# Mutations in a minibinder against a Nitrospinota nucleotidyltransferase domain

The site on this polymerase beta nucleotidyltransferase domain-containing protein, from unclassified Nitrospinota, mixes oily and aromatic side chains with charged ones, across helices, strands and loops. A binder must cover the nonpolar surface without stranding polar groups that give up their water. All structures and binding effects described here come from computation, not experiment.

Target sequence: MENLTLLSNNTLKNICDLYGIELIFLFGSNVKDKAAAKSDLDIGVYLTNPLPPEKIWELQCSLMDIYKRSDVDLVILNDASPLLLFDLLLNNKVIYMKGEHVLYDFFSWVRKRYWQYKSHFEKYAEQLKRVRLEAMGMIK

Starting 64-residue binder: MTYEERVKSLKRRFVRKIMESPDGEKAEEYTRYFALFAKKIMENRDNEEIIEEIVDFFEFLVDQ

Computed backbone of the complex, before any changes:
Amino acid sequence: MENLTLLSNNTLKNICDLYGIELIFLFGSNVKDKAAAKSDLDIGVYLTNPLPPEKIWELQCSLMDIYKRSDVDLVILNDASPLLLFDLLLNNKVIYMKGEHVLYDFFSWVRKRYWQYKSHFEKYAEQLKRVRLEAMGMIK
Amino acid sequence: MTYEERVKSLKRRFVRKIMESPDGEKAEEYTRYFALFAKKIMENRDNEEIIEEIVDFFEFLVDQ
């Protein structure tokens, strides 16, 4: 069982204010069954502004201290792939949001990236099909 | 089904409606519903009876 339910809201809010975090998701195969007790703690954060690498490291260390774990996998959602973002949104727990508007803006942003990705994939697949047919002499 | 399972199921249904719908206006409508749903769940997480009322209401909305 994750110890996240023991974290005070004030502690989490202070870290979010310090690092400019607007949303935190818990995701991945977090354990509900004692038999899988050693899974990593996957935490996704959505930031107002980019953080330099040293600040990202500081944030990860802070999360490890707060949750008393060294197996925290921190993901900066601002830089995540559209496929990761979609998978995260299907199987997650929101453990912090700065305000109601933030979640709306995040979902709108993810959808735009997902549909751009899907559109490019469809165009690429059609181009590959055309090149293959031309090579086989089936079209000009 | 427990209310926790209902909340998870409802969340997944909204996410799919938002992300997979080709209609941008419909997707924005579902996004507004979901954002409100998520807020209401967080605000009332300690009151099971209120959670059940919230889930009932948003289950109706997601099926539109």

The binder meets the site mainly through helices 1 and 2. Every mutation is in the binder, and each mutant is built on and compared with the reference, the best design up to that point.

## p.Met42Trp

The p.Met42Trp mutation is expected to leave affinity about unchanged. In helix 2, methionine rests on target Met97, while the larger indole also reaches Val94. Small contacts appear elsewhere too, without net benefit, so Met42 stays.

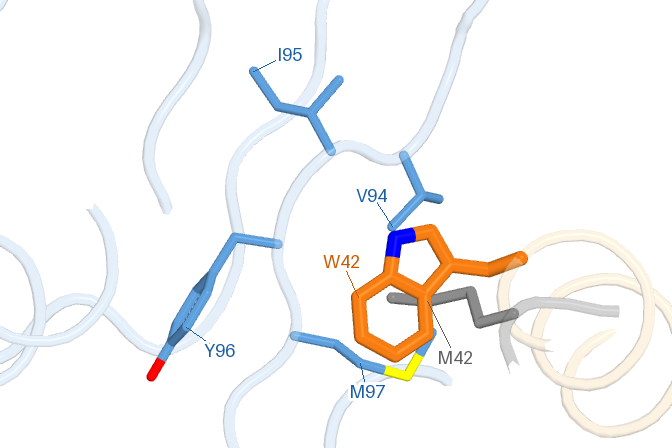
Binder p.Met42Trp beside target Val94, Ile95, Tyr96 and Met97, with the old side chain gray, the new one orange and target residues blue. Throughout, dashed lines are the polar contacts of just the one model drawn; the discussion ignores those that don't recur across predictions.

## p.Lys11Leu and p.Ala35Pro

Together, p.Lys11Leu and p.Ala35Pro are predicted to diminish binding sharply. In the reference, Lys11 of helix 1 grazes target Asn92, Lys93 and Val94, and Ala35 of helix 2 sits against Tyr104. The mutant cannot be placed reliably. Proline may disrupt helix 2, but losing the lysine could also matter.

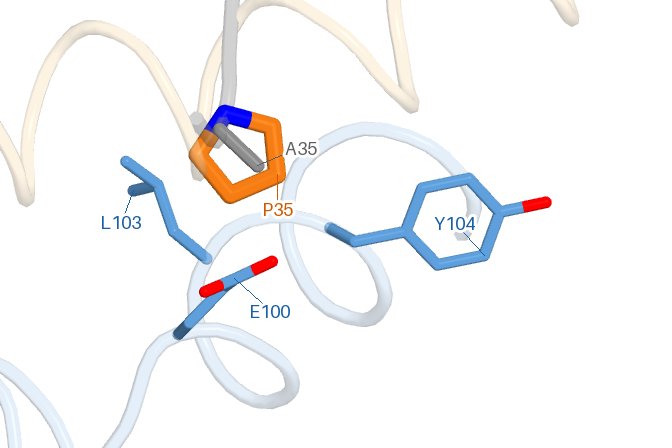
Binder p.Ala35Pro, overlaid on the earlier pose, near target Glu100, Leu103 and Tyr104.

## p.Met19Tyr

Affinity is expected to fall with p.Met19Tyr. Met19, in helix 1, nestles among target Phe86, Leu89, Phe107, Val110 and Arg111, and hydrogen-bonds through its backbone to Trp115. The mutant's pose is uncertain; a rigid ring with a hydroxyl may fit this largely nonpolar pocket poorly.

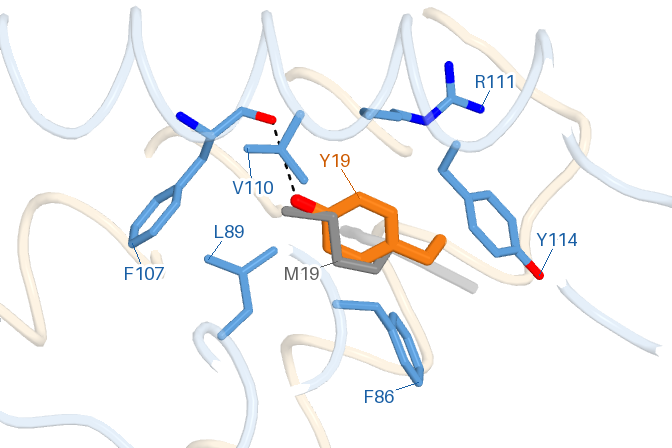
Binder p.Met19Tyr among target Phe86, Leu89, Phe107, Val110, Arg111 and Tyr114.

## p.Ile18Glu and p.Lys39Arg

Combining p.Ile18Glu with p.Lys39Arg is expected to reduce affinity greatly. Ile18, in helix 1, leans on target Phe107 and makes a backbone hydrogen bond to Arg111; Lys39, in helix 2, lies against Met97 and Glu100. No dependable pose emerges. Burying a carboxylate against Phe107 is a plausible cost, though the mutations are not separated.

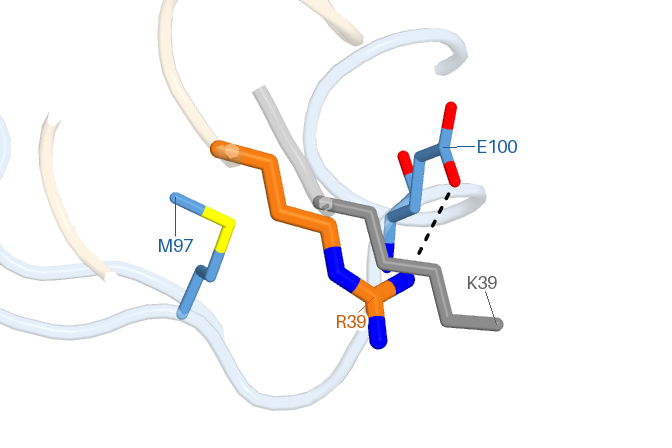
Binder p.Lys39Arg beside target Met97 and Glu100.

## p.Arg45Asn

Predicted binding hardly moves with p.Arg45Asn. This loop position trades a glancing contact with target Asn9 for one with Thr5, and binder Pro22 leaves target Trp115. Position 45 appears peripheral, and the reference stands.

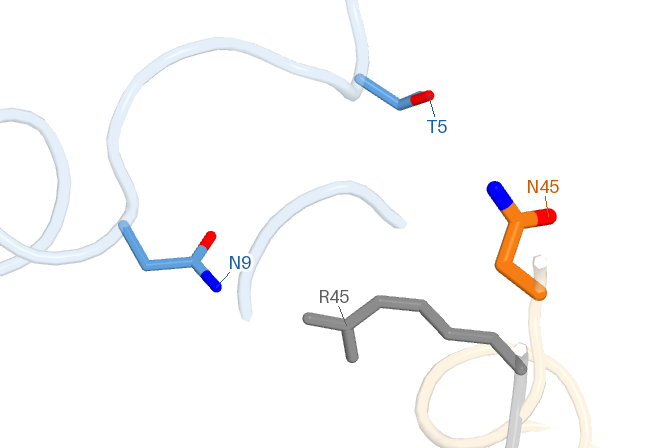
Binder p.Arg45Asn near target Thr5 and Asn9.

## p.Lys8Arg and p.Phe34Asn

The pair p.Lys8Arg and p.Phe34Asn is expected to have little effect on affinity. Position 8, in helix 1, loses a faint contact with target Lys32, while Asn34 in helix 2 touches Phe107 as phenylalanine does. Binder Arg12 gains a hydrogen bond to the target Leu90 backbone, and Ile18 gains packing on Arg111, perhaps offsetting the lost ring. Neither mutation is kept.

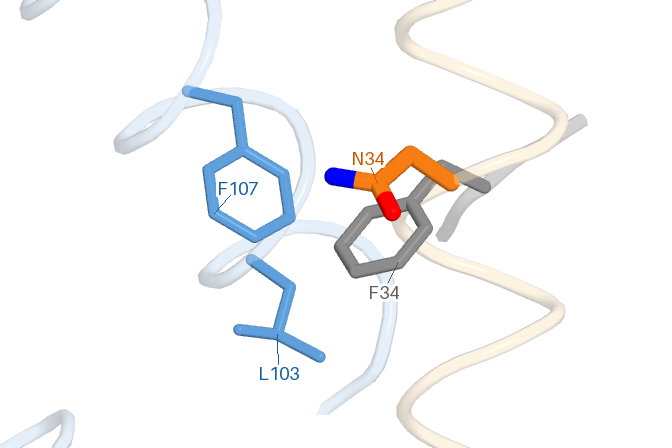
Binder p.Phe34Asn beside target Leu103 and Phe107.

## p.Val15Pro

A large predicted loss of binding follows p.Val15Pro. Valine contacts target Leu89, Leu90 and Phe107, whereas the mutant has no reliable placement. Proline lacks the amide hydrogen that a helix needs and probably distorts helix 1 where it meets the target.

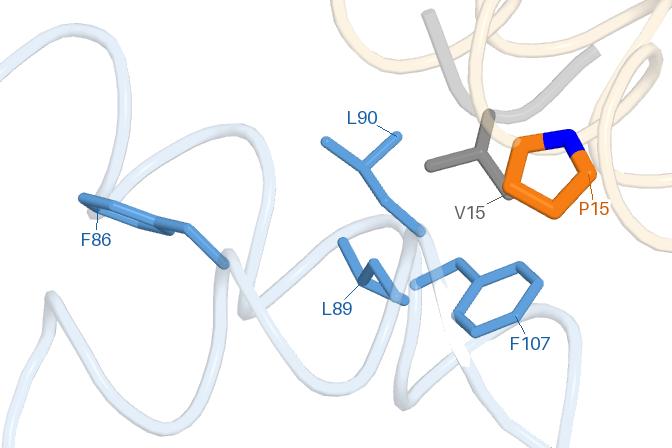
Binder p.Val15Pro facing target Phe86, Leu89, Leu90 and Phe107.

## p.Val15Gly and p.Arg16Asn

Introducing p.Val15Gly with p.Arg16Asn is predicted to boost binding. Glycine gives up valine's packing and only brushes target Leu89 and Leu90, while position 16 skims Leu90 before and after. Binder Ile18, Met19 and Thr31 gain contacts with target Arg111, Leu90 and Phe107, respectively, although Met19 leaves Arg111. Removing bulk may let the helices settle differently, but neither mutation is isolated. This mutant becomes the reference.

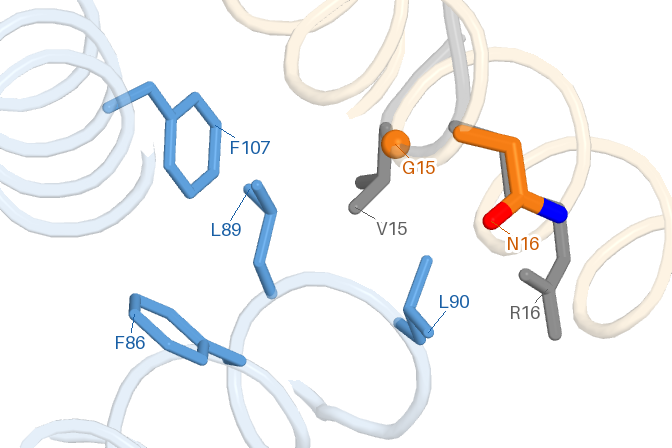
Binder p.Val15Gly and p.Arg16Asn near target Phe86, Leu89, Leu90 and Phe107.

## p.Asn16Lys

With p.Asn16Lys, expected affinity stays much the same. The longer lysine lies against target Leu90, which asparagine only skims. This apparent tolerance hints that Gly15 matters more in the preceding pair. Asn16 remains.

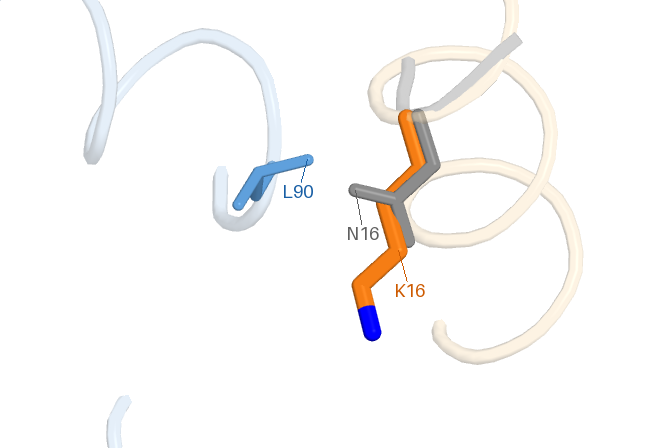
Binder p.Asn16Lys beside target Leu90.

## p.Gly15Ala and p.Phe34Trp

Making both p.Gly15Ala and p.Phe34Trp is expected to reduce affinity. Gly15 lies near target Leu89 and Leu90, and Phe34 now rests on Leu89 and Phe107. The mutant's position is unresolved. Both mutations add volume near Leu89, so either may crowd it.

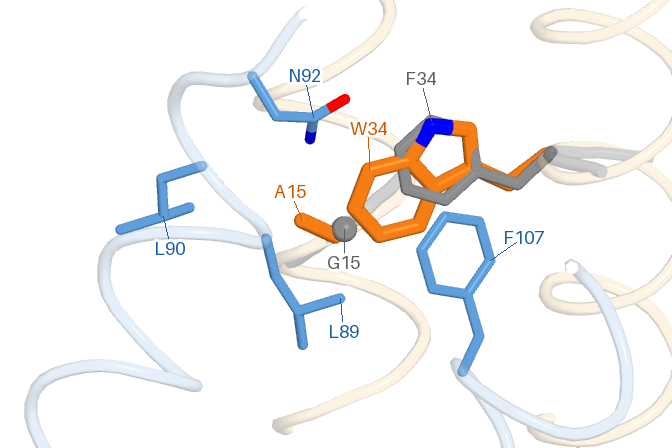
Binder p.Phe34Trp and p.Gly15Ala near target Leu89, Leu90, Asn92 and Phe107.

## p.Met19Leu

The p.Met19Leu mutation is expected to enhance affinity. Leucine retains the reference's contacts with target Leu89, Leu90 and Tyr114 and the backbone hydrogen bond to Trp115, but drops Phe86; binder Arg45 also leaves target Thr5. These contacts do not explain the gain. Leucine is more compact than tyrosine and less flexible than methionine, which may suit the pocket. It joins the reference.

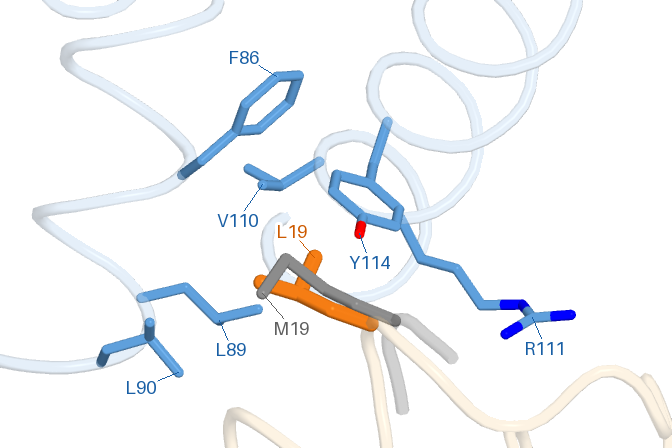
Binder p.Met19Leu among target Phe86, Leu89, Leu90, Val110, Arg111 and Tyr114.

## p.Lys11Val

Binding is predicted to diminish greatly with p.Lys11Val. In this reference, Lys11 hydrogen-bonds to the backbone of target Asn92. Valine's short, nonpolar side chain cannot do so and is less favorable in a helix, which may explain why no trustworthy pose is found.

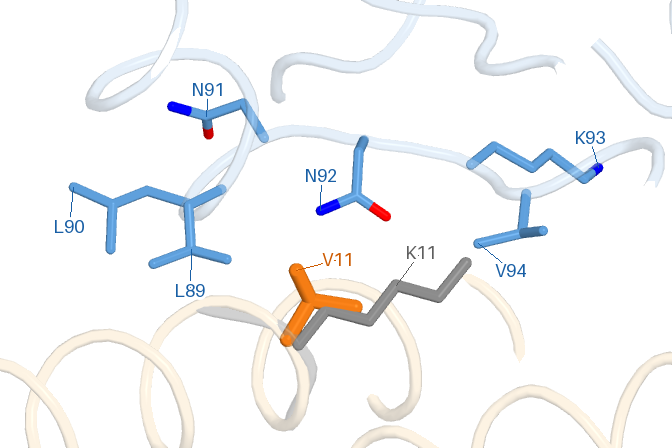
Binder p.Lys11Val, overlaid on the earlier pose, near target Leu89 through Val94.

## p.Glu20Met and p.Arg32Ile

Jointly, p.Glu20Met and p.Arg32Ile are expected to reduce affinity severely. Glu20, in helix 1, touches and hydrogen-bonds to target Tyr114, and Arg32, in helix 2, lies on Tyr104. The mutant lacks a convincing pose. Each tyrosine loses a polar partner, and either loss could be responsible.

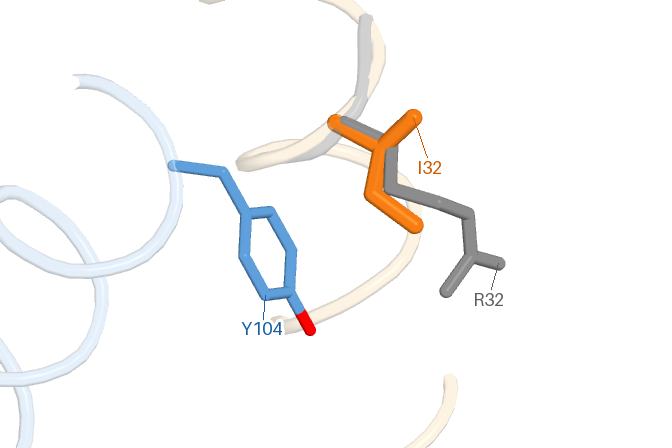
Binder p.Arg32Ile, overlaid on the earlier pose, beside target Tyr104.

## p.Met42Ser

The p.Met42Ser mutation is predicted to diminish binding steeply. Methionine now spans the target strand from Val94 to Met97, whereas serine holds no lasting contact, and binder Leu36 also leaves target Glu100. Since tryptophan is tolerated, this position seems to need a large hydrophobic side chain.

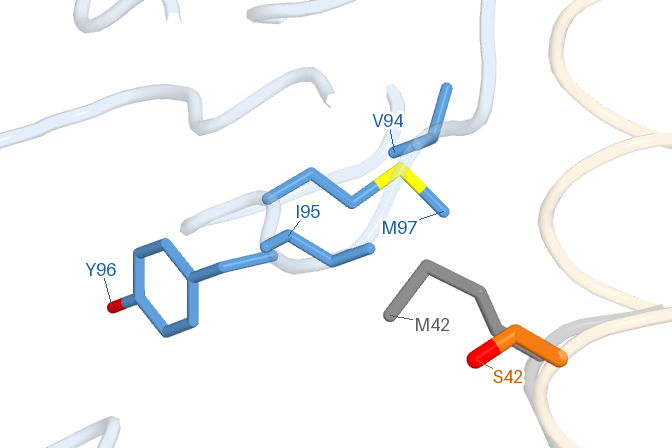
Binder p.Met42Ser facing target Val94, Ile95, Tyr96 and Met97.

## p.Ile18Trp

Expected affinity drops heavily with p.Ile18Trp. Tryptophan keeps isoleucine's packing and backbone hydrogen bond with target Arg111 and adds Leu89 and Phe107. Binder Thr31 and Ala35 gain target Ser108 and Phe107, respectively, while Leu36 loses Glu100. The added contacts do not account for the loss; the bulky ring may strain the fit.

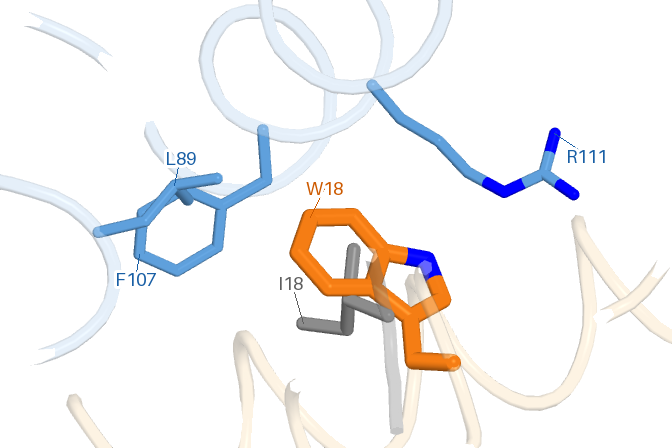
Binder p.Ile18Trp among target Leu89, Phe107 and Arg111.

## p.Leu36Arg

Affinity is expected to be enhanced by p.Leu36Arg. Leucine, in helix 2, merely touches target Glu100, while arginine keeps that packing and adds a salt bridge. Giving the carboxylate an oppositely charged partner probably explains the gain, and Arg36 is carried forward.

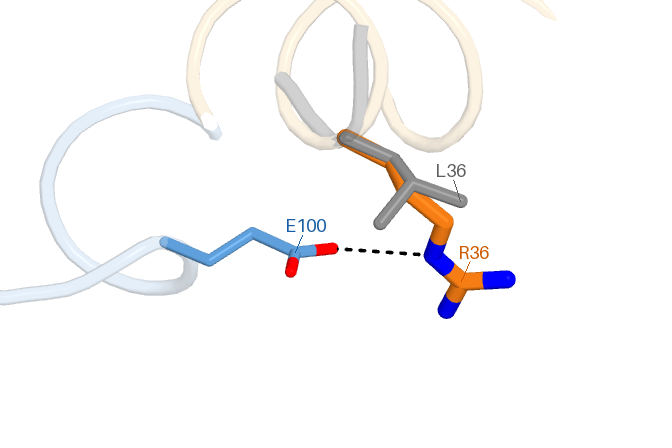
Binder p.Leu36Arg beside target Glu100.

## p.Lys11Phe

The p.Lys11Phe mutation is predicted to diminish binding. Phenylalanine rests on target Asn92 but forfeits lysine's hydrogen bond to its backbone, and a new salt bridge from binder Lys39 to target Glu100 does not compensate. As with valine, the missing hydrogen-bond donor is a likely cause.

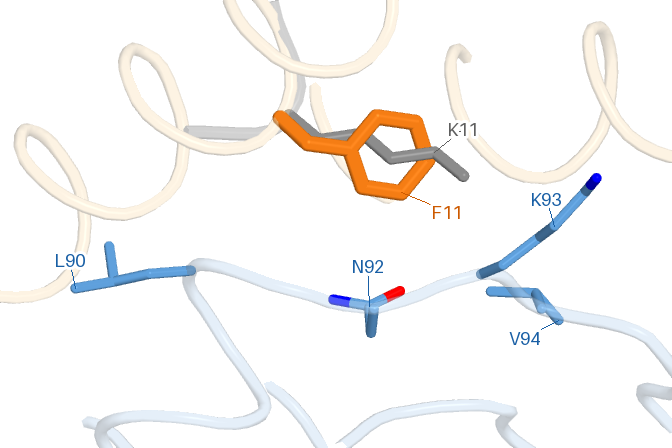
Binder p.Lys11Phe near target Leu90, Asn92, Lys93 and Val94.

## p.Arg12Phe and p.Ala35Lys

Pairing p.Arg12Phe with p.Ala35Lys is expected to reduce affinity drastically. Arg12, in helix 1, hydrogen-bonds to target Asn91, and Ala35 fits against Leu103 and Tyr104. The mutant cannot be positioned with confidence. Phenylalanine cannot supply that bond, and lysine may be too long and charged for alanine's niche; their shares are unknown.

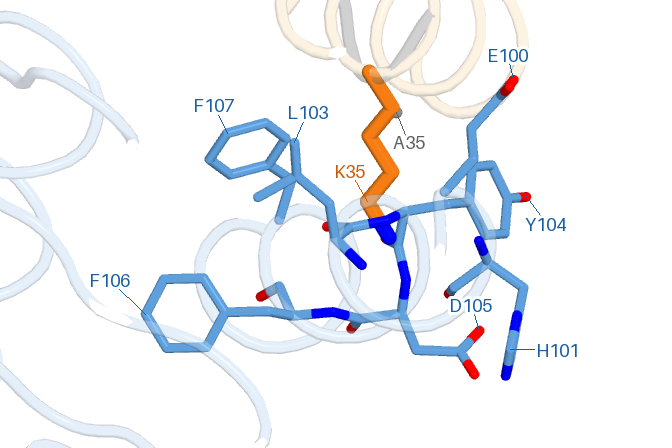
Binder p.Ala35Lys, overlaid on the earlier pose, near target Glu100, Leu103, Tyr104 and Phe107.

## p.Ala38Leu and p.Lys39Thr

Together, p.Ala38Leu and p.Lys39Thr are predicted to boost binding. In helix 2, Ala38 only grazes target Val94, Met97 and Leu103, whereas leucine packs against Val94 and Phe107. Threonine preserves lysine's contacts with Met97 and Glu100. Binder Leu19 loses target Leu90, and Glu20 loses a salt bridge to target Lys118. Leucine plausibly fills a hydrophobic gap, though its effect is not isolated. Both mutations are kept.

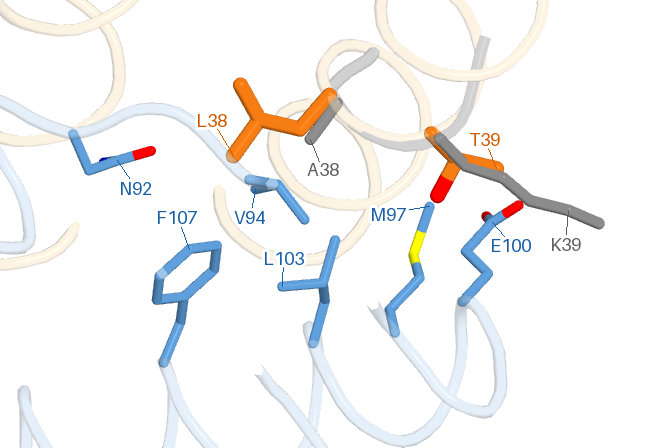
Binder p.Ala38Leu and p.Lys39Thr near target Val94, Met97, Glu100, Leu103 and Phe107.

## The resulting design

The best design carries p.Val15Gly, p.Arg16Asn, p.Met19Leu, p.Leu36Arg, p.Ala38Leu and p.Lys39Thr. It is expected to bind far more strongly than the starting design, and its interface is modelled with confidence.

Final sequence: MTYEERVKSLKRRFGNKILESPDGEKAEEYTRYFARFLTKIMENRDNEEIIEEIVDFFEFLVDQ

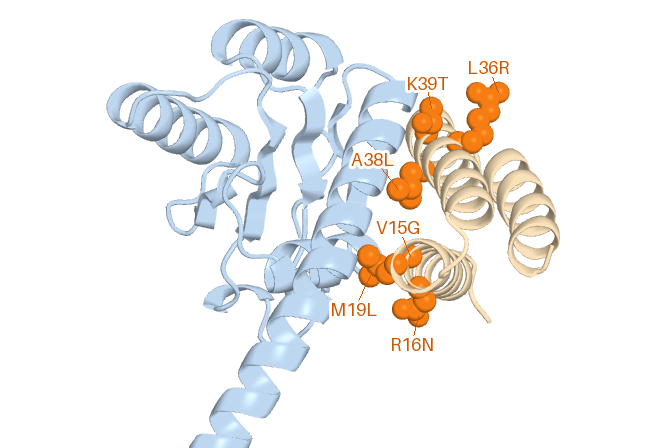
The final complex, with the target pale blue, the binder pale orange and side chains that differ from the start as orange spheres.

## What the target wants

The predictions favor hydrophobic side chains sized to their places. Binder Leu19 suits target Phe86, Leu89 and Tyr114, Ile18 suits Arg111, and position 42 needs methionine-like bulk against the Val94 to Met97 strand. Binder Thr31, Phe34, Ala35 and Leu38 cover the surface around target Tyr104 and Phe107. Glycine at 15 and leucine at 38 are favored, although each arrives with a second mutation.

Around this core, the predictions favor polar partners: binder Lys11 for the target Asn92 backbone and Arg36 for Glu100. Evidence for keeping binder Arg12, Glu20, Arg32 and Ala35 comes only from double mutants. The predictions disfavor proline within the helices, large rings at binder positions 18 and 19, nonpolar residues at 11 and a small polar residue at 42.